The target is a Halobacteriales protein annotated as polyketide cyclase / dehydrase and lipid transport.

Target sequence: MDAVELSTVVDVPREEAFEFLLDFTNHERYSEYVSDVTRRGDGSVGTRFDITLQWWKLSYTLTPAVTGLDRPNRIDWRIPKDVHARGYWGLEPADERPDAADAAADGGRSTGEDGPATRIRLRIEFDRQRSRLGRLRLPPMVSTDWVLRRIKPLAAREAQQVFERAVADLEGERRPVDLEFHVRPSTI

Starting binder: MSEEEKIFAFAYQAFVFAARHSDSPEIKNLSDEEVRELFEEMKKEKGEEELLRFVAFFVGPSL

Computed backbone of the complex, before any changes:
């Protein structure tokens, strides 16, 4: 099973970050490829979201479901069809203070003047054997090495942009985001 | 094979997957040849960089 795990520190309390992350509809604007996010449910376990991806004339709807909640520390979710992914948002106190974020957040939208910071963590696990995406076959002229050199950096850049926009909304002011990658795509 | 040819070959595989799983029945039910024709139409509108980003976004995390 392949996994992606990344994290960053935000200058807001865990409780605020948790509620922001739990409502996936907040994230509709952060990727140019997401055209709609609709919630079905009240935010408790069993809530589903319809995330519509749009590119050119193609659209596809992912339907993650919330499978567990440990407020304000953890949101578990899964995508049961086609992709067969699962993951979580994890929230923990940060050991470091984002001094630049404190200065940037003095506009009154942040609760973190000298207050707690939160490390938010995203982990996504893919079951390639069951995933319909895992049935994509590399063209004969495309190697795994080419994929790692050309494709993975672009995916990382997209994640960087999404997180920068999300953190800006959460903190009330845009800043560079220090996105840490803890699990990279399989390389042996 | 050139970088452009690699990009288009891989983009075609991702495009076929996206078409087969499309929310639109009209696209989802296209024949293999009709999907190929739609891909050629798309190529006239998009450049290499945009296609590579499409591949990276839709299939990159799963590779």
């Amino acid at each position: 099973m392949d996994a992606v795990e990344l994290s960053t520190v935000v200058d807001v309390p865990r409780e605020e970050a948790f509620e922001f992350l739990l409502d996936f509809t907040n994230h509709e604007r952060y990727s140019e490829y997401v055209s709609d996010v609709t919630r079905r449910g009240d935010g408790s376990v069993g809530t589903r979201f319809d995330i519509t991806l749009q590119w050119w004339k193609l659209s596809y709807t992912l339907t993650p479901a919330v499978t567990g909640l440990d407020r304000p520390n953890r949101i578990d979710w899964r995508i049961p069809k086609d992709v067969h992914a699962r993951g979580y948002w994890g929230l923990e106190p940060a050991d470091e203070r984002p001094d630049a974020a404190d200065a940037a957040a003095d506009g009154g939208r942040s609760t973190g003047e000298d207050g707690p910071a939160t490390r938010i963590r995203l982990r996504i696990e893919f079951d390639r054997q069951r995933s319909r995406l895992g049935r994509l076959r590399l063209p004969p002229m495309v190697s795994t090495d080419w994929v790692l050199r050309r494709i993975k950096p672009l995916a990382a850049r997209e994640a960087q942009q999404v997180f920068e926009r999300a953190v800006a909304d959460l903190e009330g002011e845009r800043r560079p985001v220090d996105l840490e990658f803890h699990v990279r795509p399989s390389t042996i | 094979m050139s970088e452009e040819e690699k990009i288009f070959a891989f983009a075609y595989q991702a495009f076929v997957f996206a078409a087969r799983h499309s929310d639109s029945p009209e696209i989802k039910n296209l024949s293999d040849e009709e999907v190929r024709e739609l891909f050629e139409e798309m190529k006239k509108e998009k450049g290499e960089e945009e296609l590579l980003r499409f591949v990276a976004f839709f299939v990159g995390p799963s590779l």

Nothing was measured in a lab: every structure and outcome here is a computational prediction.

## F17N+L52F+G60A

F17N+L52F+G60A left predicted binding about the same as the starting sequence's. Binder F52 reached target R150 as well as L154, but N17 only grazed the target, and A60 lost glycine's backbone hydrogen bond to target K152. Gains and losses may have cancelled, and the parent sequence stayed.

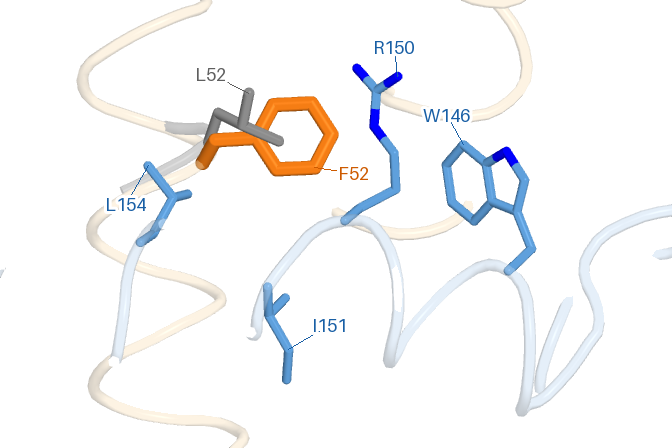
L52F near target W146, R150, I151 and L154, with the old side chain gray, the new one orange and target residues blue. Here and below, any dashes link polar atoms that lie close in one sampled model; some don't hold up in repeat predictions, and the text doesn't count them.

## S22N

The S22N variant was predicted to engage the target more tightly than the parent sequence. In this binder loop, serine had only brushed target S59. The longer asparagine hydrogen-bonded to that residue's backbone, probably securing the loop against the target strand. S22N was carried forward.

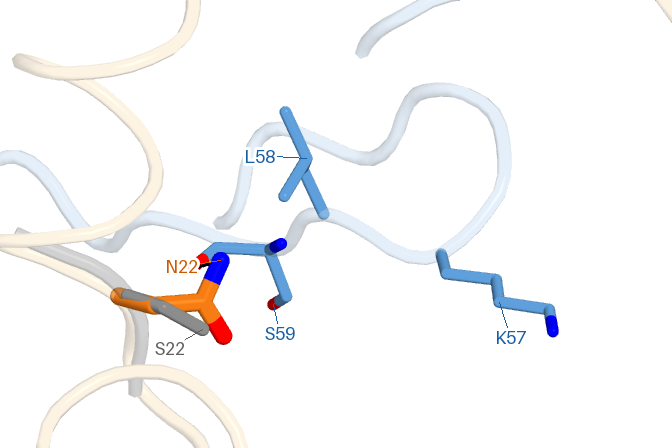
S22N beside target K57, L58 and S59.

## M42R

Introducing M42R kept predicted affinity about level. Like methionine, arginine lay against target W55 and W56 from the binder's third helix, plausibly because its long stem and positive tip suit aromatic rings. It was not kept.

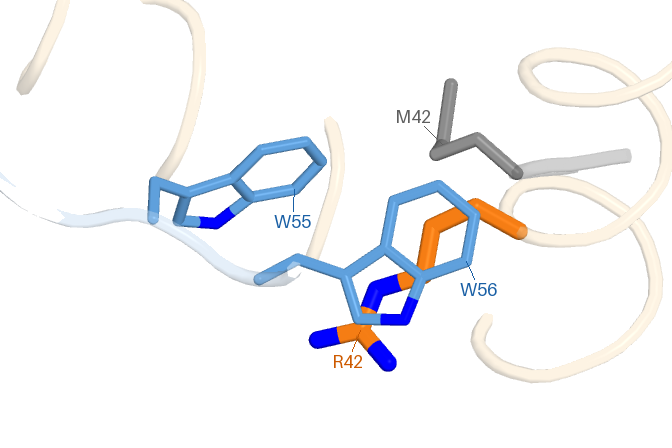
M42R with target W55 and W56.

## F54L+F57R+L63Y

With F54L+F57R+L63Y, the modelled complex was less favorable. Binder R57 gained a salt bridge to target E158 and a hydrogen bond to Y33, but left L53. Binder Y63 bonded to target L136's backbone, while L54 still met target W55. The new polar contacts may not have repaid the loss of two aromatic rings from the fourth helix.

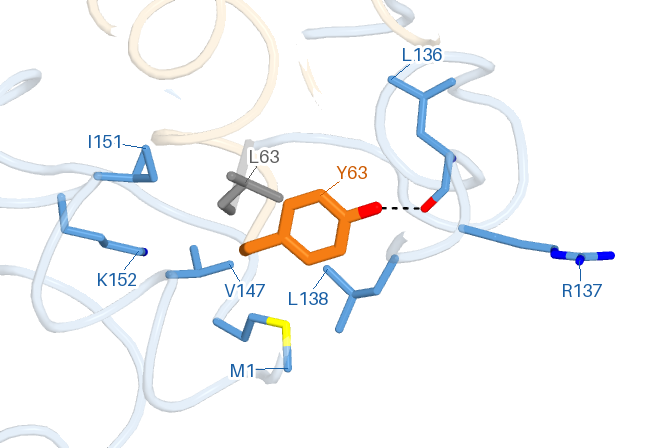
L63Y among target residues including L136, L138 and V147.

## F15Q+K46G+V55I

The expected effect of F15Q+K46G+V55I on affinity was strongly detrimental. Binder F15 had touched target W56 and L58, binder K46 both target tryptophans W55 and W56, and binder V55 target I151. No replacement held a steady contact, so any could have contributed.

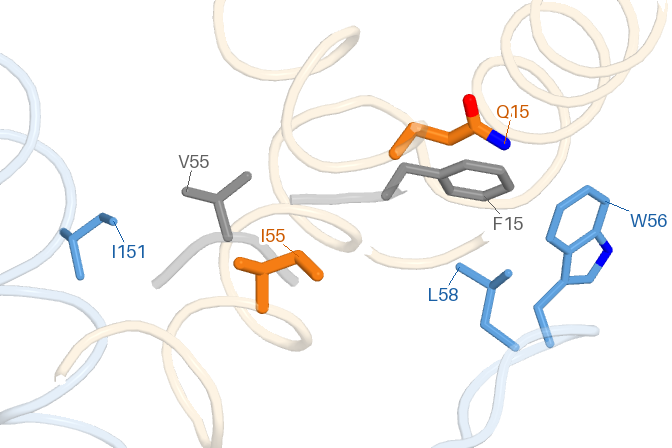
F15Q and V55I with target W56, L58 and I151.

## F54N

F54N sharply weakened predicted binding. Phenylalanine had rested against target W55, whereas asparagine hydrogen-bonded to both W55 and Y33. A small polar group was apparently a poor substitute for a broad nonpolar surface beside these rings.

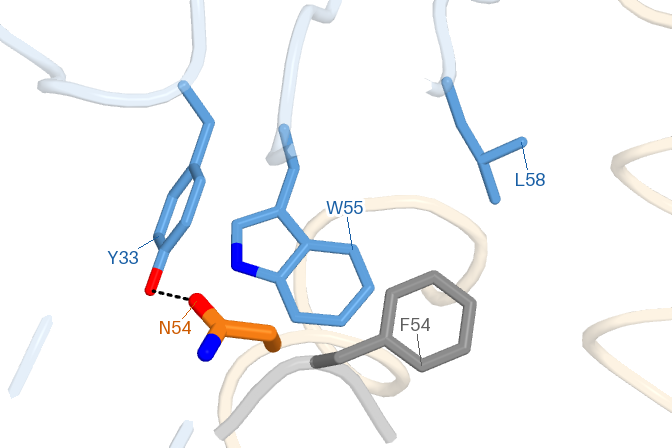
F54N with target Y33, W55 and L58.

## F17M+F54M

F17M+F54M gave a binder predicted to match the parent sequence, which stayed. Binder M17 traded target R132 and L133 for L136, and M54 kept the contact with target W55. Methionine may have preserved enough nonpolar bulk to stand in for the ring.

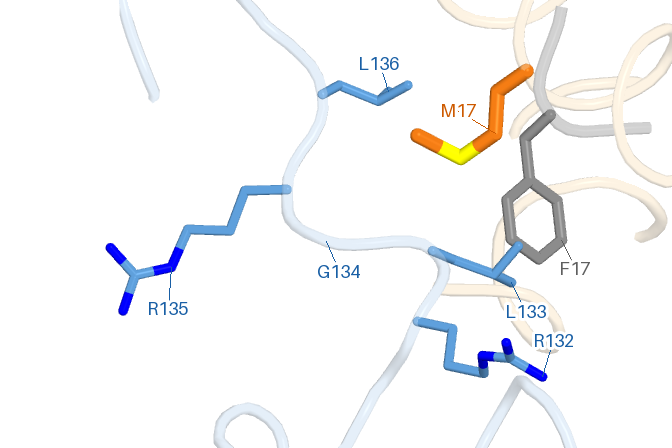
F17M alongside the target stretch from R132 to L136.

## D23G

The binder bearing D23G held the target far less tightly in the prediction. Aspartate had hydrogen-bonded to target S59 and T61, including a backbone-to-backbone bond with S59, and leaned on Y60. Glycine merely skimmed target L58. Losing the side chain and adding flexibility probably released this loop's anchor.

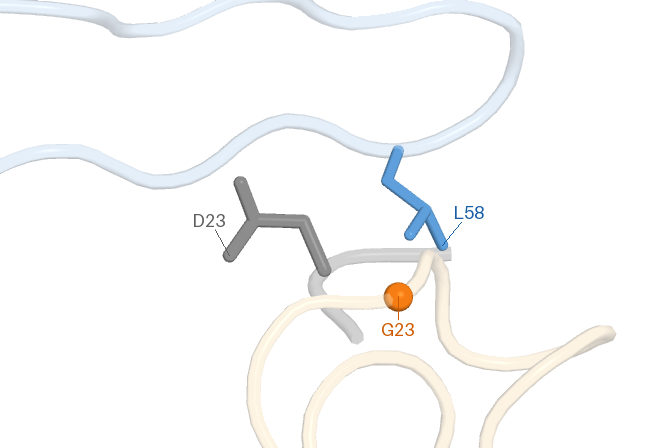
D23G near target L58, with the old binder overlaid on the new pose.

## F15H+E45P

Introducing F15H+E45P greatly lowered predicted affinity. Binder H15 kept target L58 but lost W56, and P45 lost glutamate's hydrogen bond and contact with that same tryptophan. The binder also shifted on the target. Proline may have disturbed the third helix, though neither edit was tested alone.

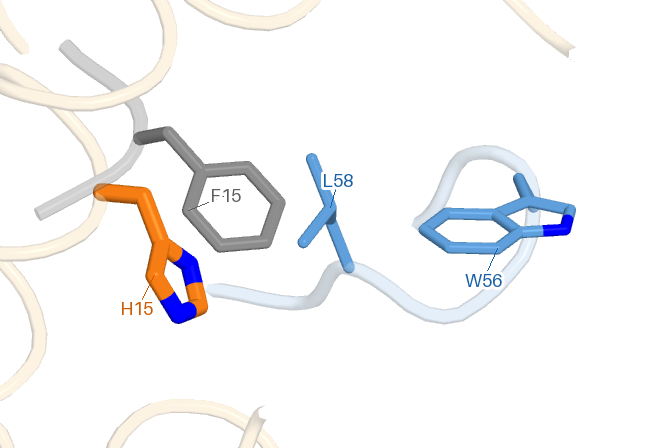
F15H with target W56 and L58.

## M42E

The M42E variant was modelled to associate far less readily. Glutamate still touched target W55 and W56, so those contacts do not explain the drop. Since arginine was tolerated, a shorter, negative side chain may fit poorly between these rings and the binder's own E41 and E45.

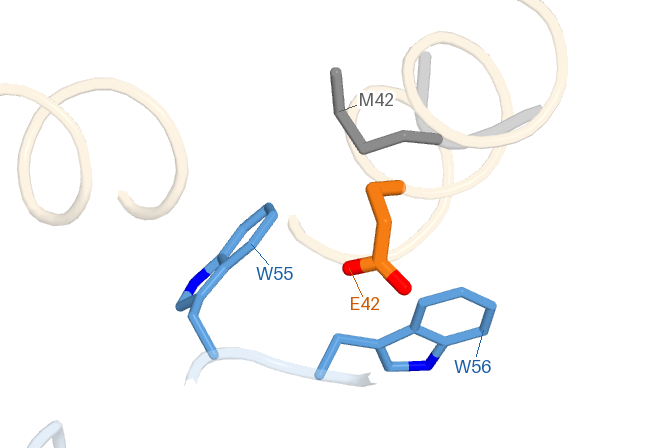
M42E with target W55 and W56.

## F15V+F54E+F57W

The predicted effect of F15V+F54E+F57W was detrimental. Binder W57 added target V34 and E158 to its neighbors, and E54 hydrogen-bonded to target W55. However, V15 exchanged target W56 and L58 for W55. A smaller residue at 15 and a charge at 54 may have outweighed any gain.

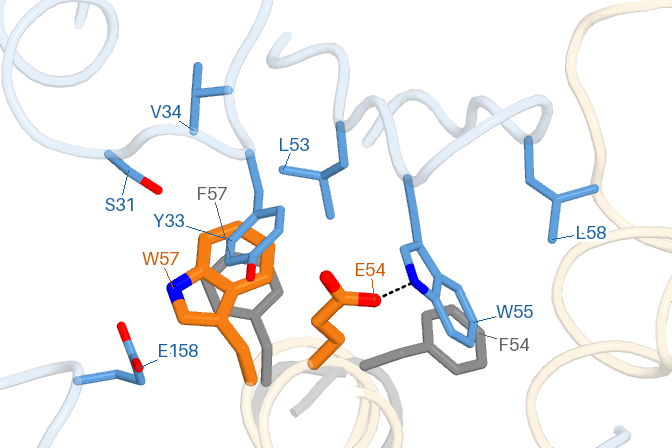
F57W and F54E among target Y33, V34, L53, W55 and E158.

## F10Y+F15W+E45K

F10Y+F15W+E45K weakened computed binding substantially. Binder W15 added target W55 to its contacts, but K45 lost the hydrogen bond to target W56. In the first helix, Y10 kept target L138 and swapped P139 and I151 for V147, bringing a hydroxyl to a nonpolar patch. The costs could not be separated.

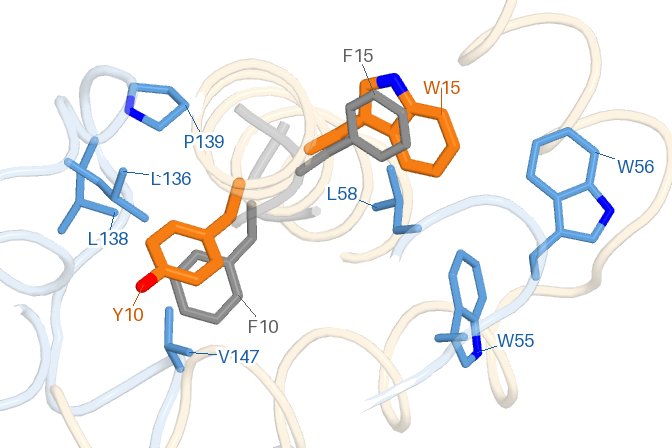
F10Y and F15W with target W55, W56, L58, L138 and V147.

## H21L+V59M

H21L+V59M produced a better predicted binder and became the parent sequence. Binder L21 kept histidine's neighbors, target Y60, D82 and R132, while giving up a hydrogen bond to R132. Binder M59 reached target L133 in addition to L136. Extra nonpolar contact plausibly helped, from either edit or both.

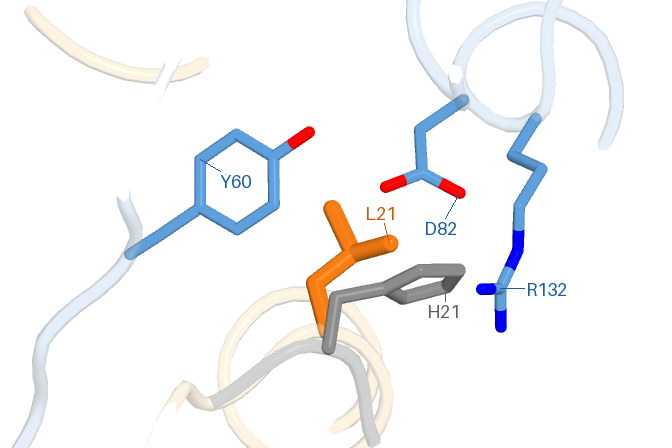
H21L with target Y60, D82 and R132.

## K6E+R20Y+L52A

The K6E+R20Y+L52A variant was expected to bind less tightly than the new parent sequence. Binder E6 still met target W146, and Y20 settled against target R132, but A52 was too short to sit firmly on target L154. That loss may have mattered, and new salt bridges to target R149 and R150 did not rescue the variant.

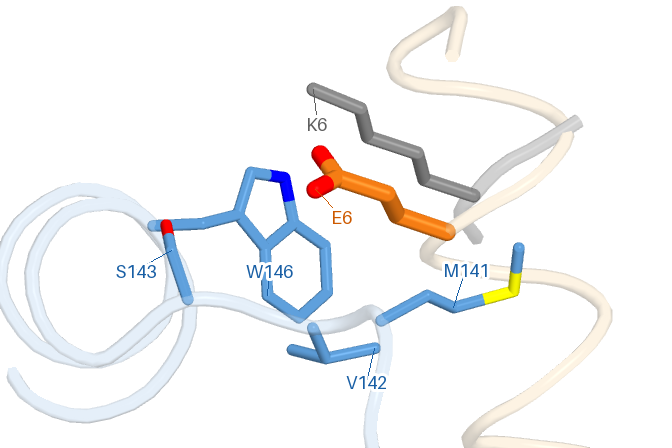
K6E with target M141, V142, S143 and W146.

## I7V+A19V+L51F

Introducing I7V+A19V+L51F raised predicted affinity, and all three edits were carried forward. Binder V7 retained target W146, and V19, like alanine, only grazed target L58. Binder F51 spanned target W55 and L58, where leucine had met only W55. This broader coverage was a plausible cause, though it was not isolated.

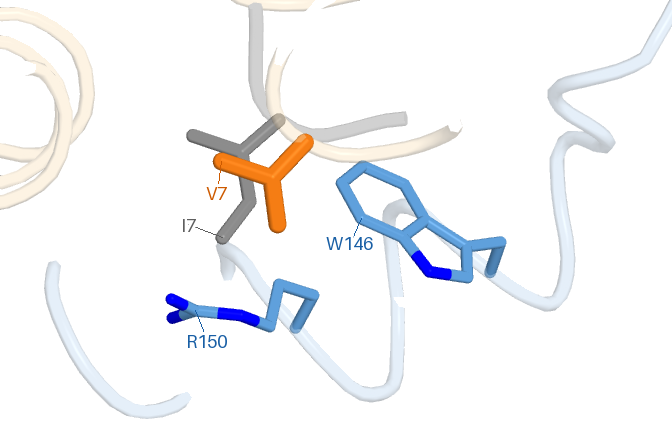
I7V with target W146 and R150.

## Q13E+E50D

With Q13E+E50D, modelled association was about as favorable as before. Binder residue 13 still lay against target P139, and residue 50 remained at the fringe of target W55. Neither appeared to gain a useful partner, and the parent sequence stayed.

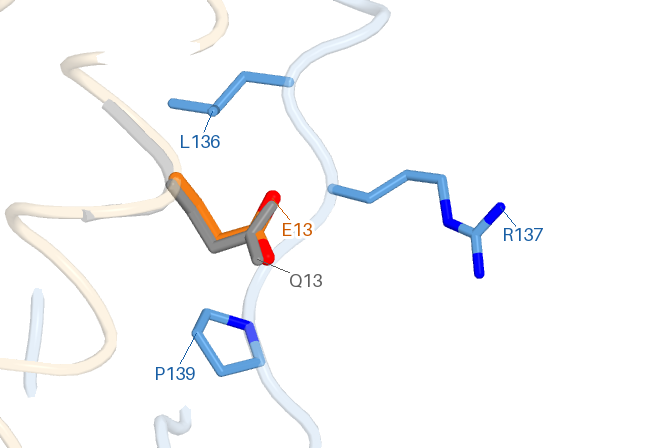
Q13E with target L136, R137 and P139.

## F17E

F17E had no clear effect on predicted affinity and was not kept. Phenylalanine had touched target R132, L133, R135 and L136. Glutamate retained only R132 but formed a salt bridge with it. The charge pair may have compensated, or the position may matter little, since variants with asparagine and methionine also held level.

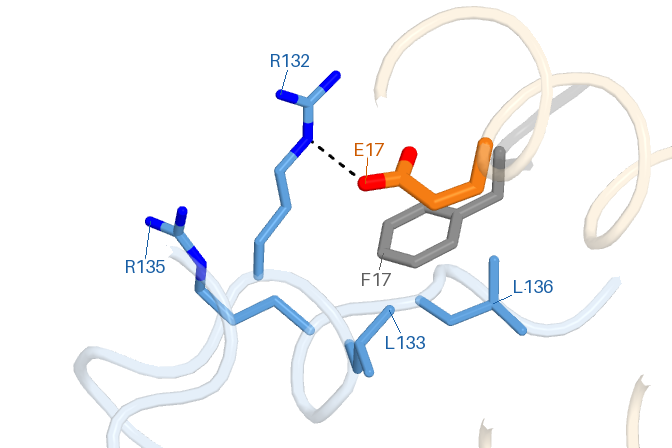
F17E with target R132, L133, R135 and L136.

## F54Q

F54Q weakened predicted binding. Glutamine kept target Y33 and W55 as neighbors, but binder F51 lost target L58 and binder F57 lost target L53. The ring at 54 probably supported the surrounding aromatic cluster.

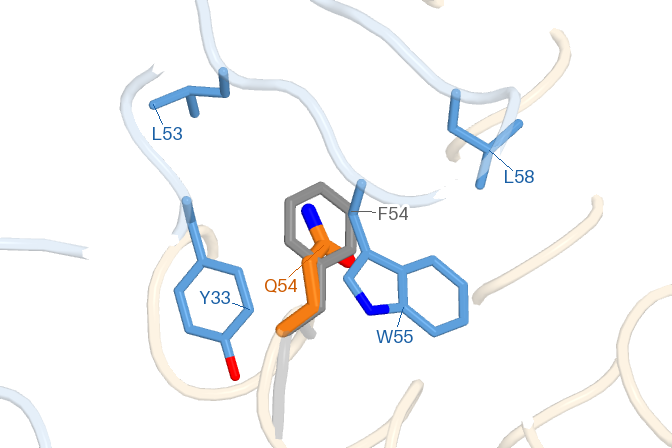
F54Q with target Y33, L53, W55 and L58.

## What the target wants

The best design combined I7V+A19V+H21L+S22N+L51F+V59M. It was predicted to bind far better than the start, with a confidently modelled interface.

Final binder: MSEEEKVFAFAYQAFVFAVRLNDSPEIKNLSDEEVRELFEEMKKEKGEEEFLRFVAFFMGPSL

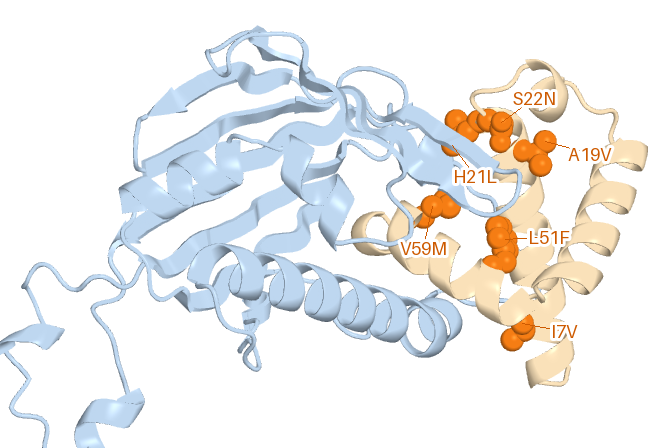
The final complex, with the target pale blue, the binder pale orange and changed side chains as orange spheres.

The predictions favor a polar anchor in the binder's loop, with N22 and D23 hydrogen-bonding to the target strand at S59 and T61. Glycine at 23 is best avoided.

Around target Y33, L53, W55, W56 and L58, they favor large nonpolar side chains: binder F15, M42, F51, F54 and F57. Position 54 tolerated methionine in a paired edit, but every variant with a polar residue there fared worse, even with new hydrogen bonds. Position 42 accepted arginine but not glutamate. Every variant replacing binder F15 or E45 also lost ground, always alongside other edits, so keeping both on target W56 is the cautious choice.

Elsewhere, the favored design has nonpolar contacts from binder F10 to target L138 and W146, from binder L21 to target Y60, and from binder M59 to target L136. Binder position 17 appears permissive. Overall, the predictions favor hydrogen bonds along the target's strand and hydrophobic bulk against its aromatic rings.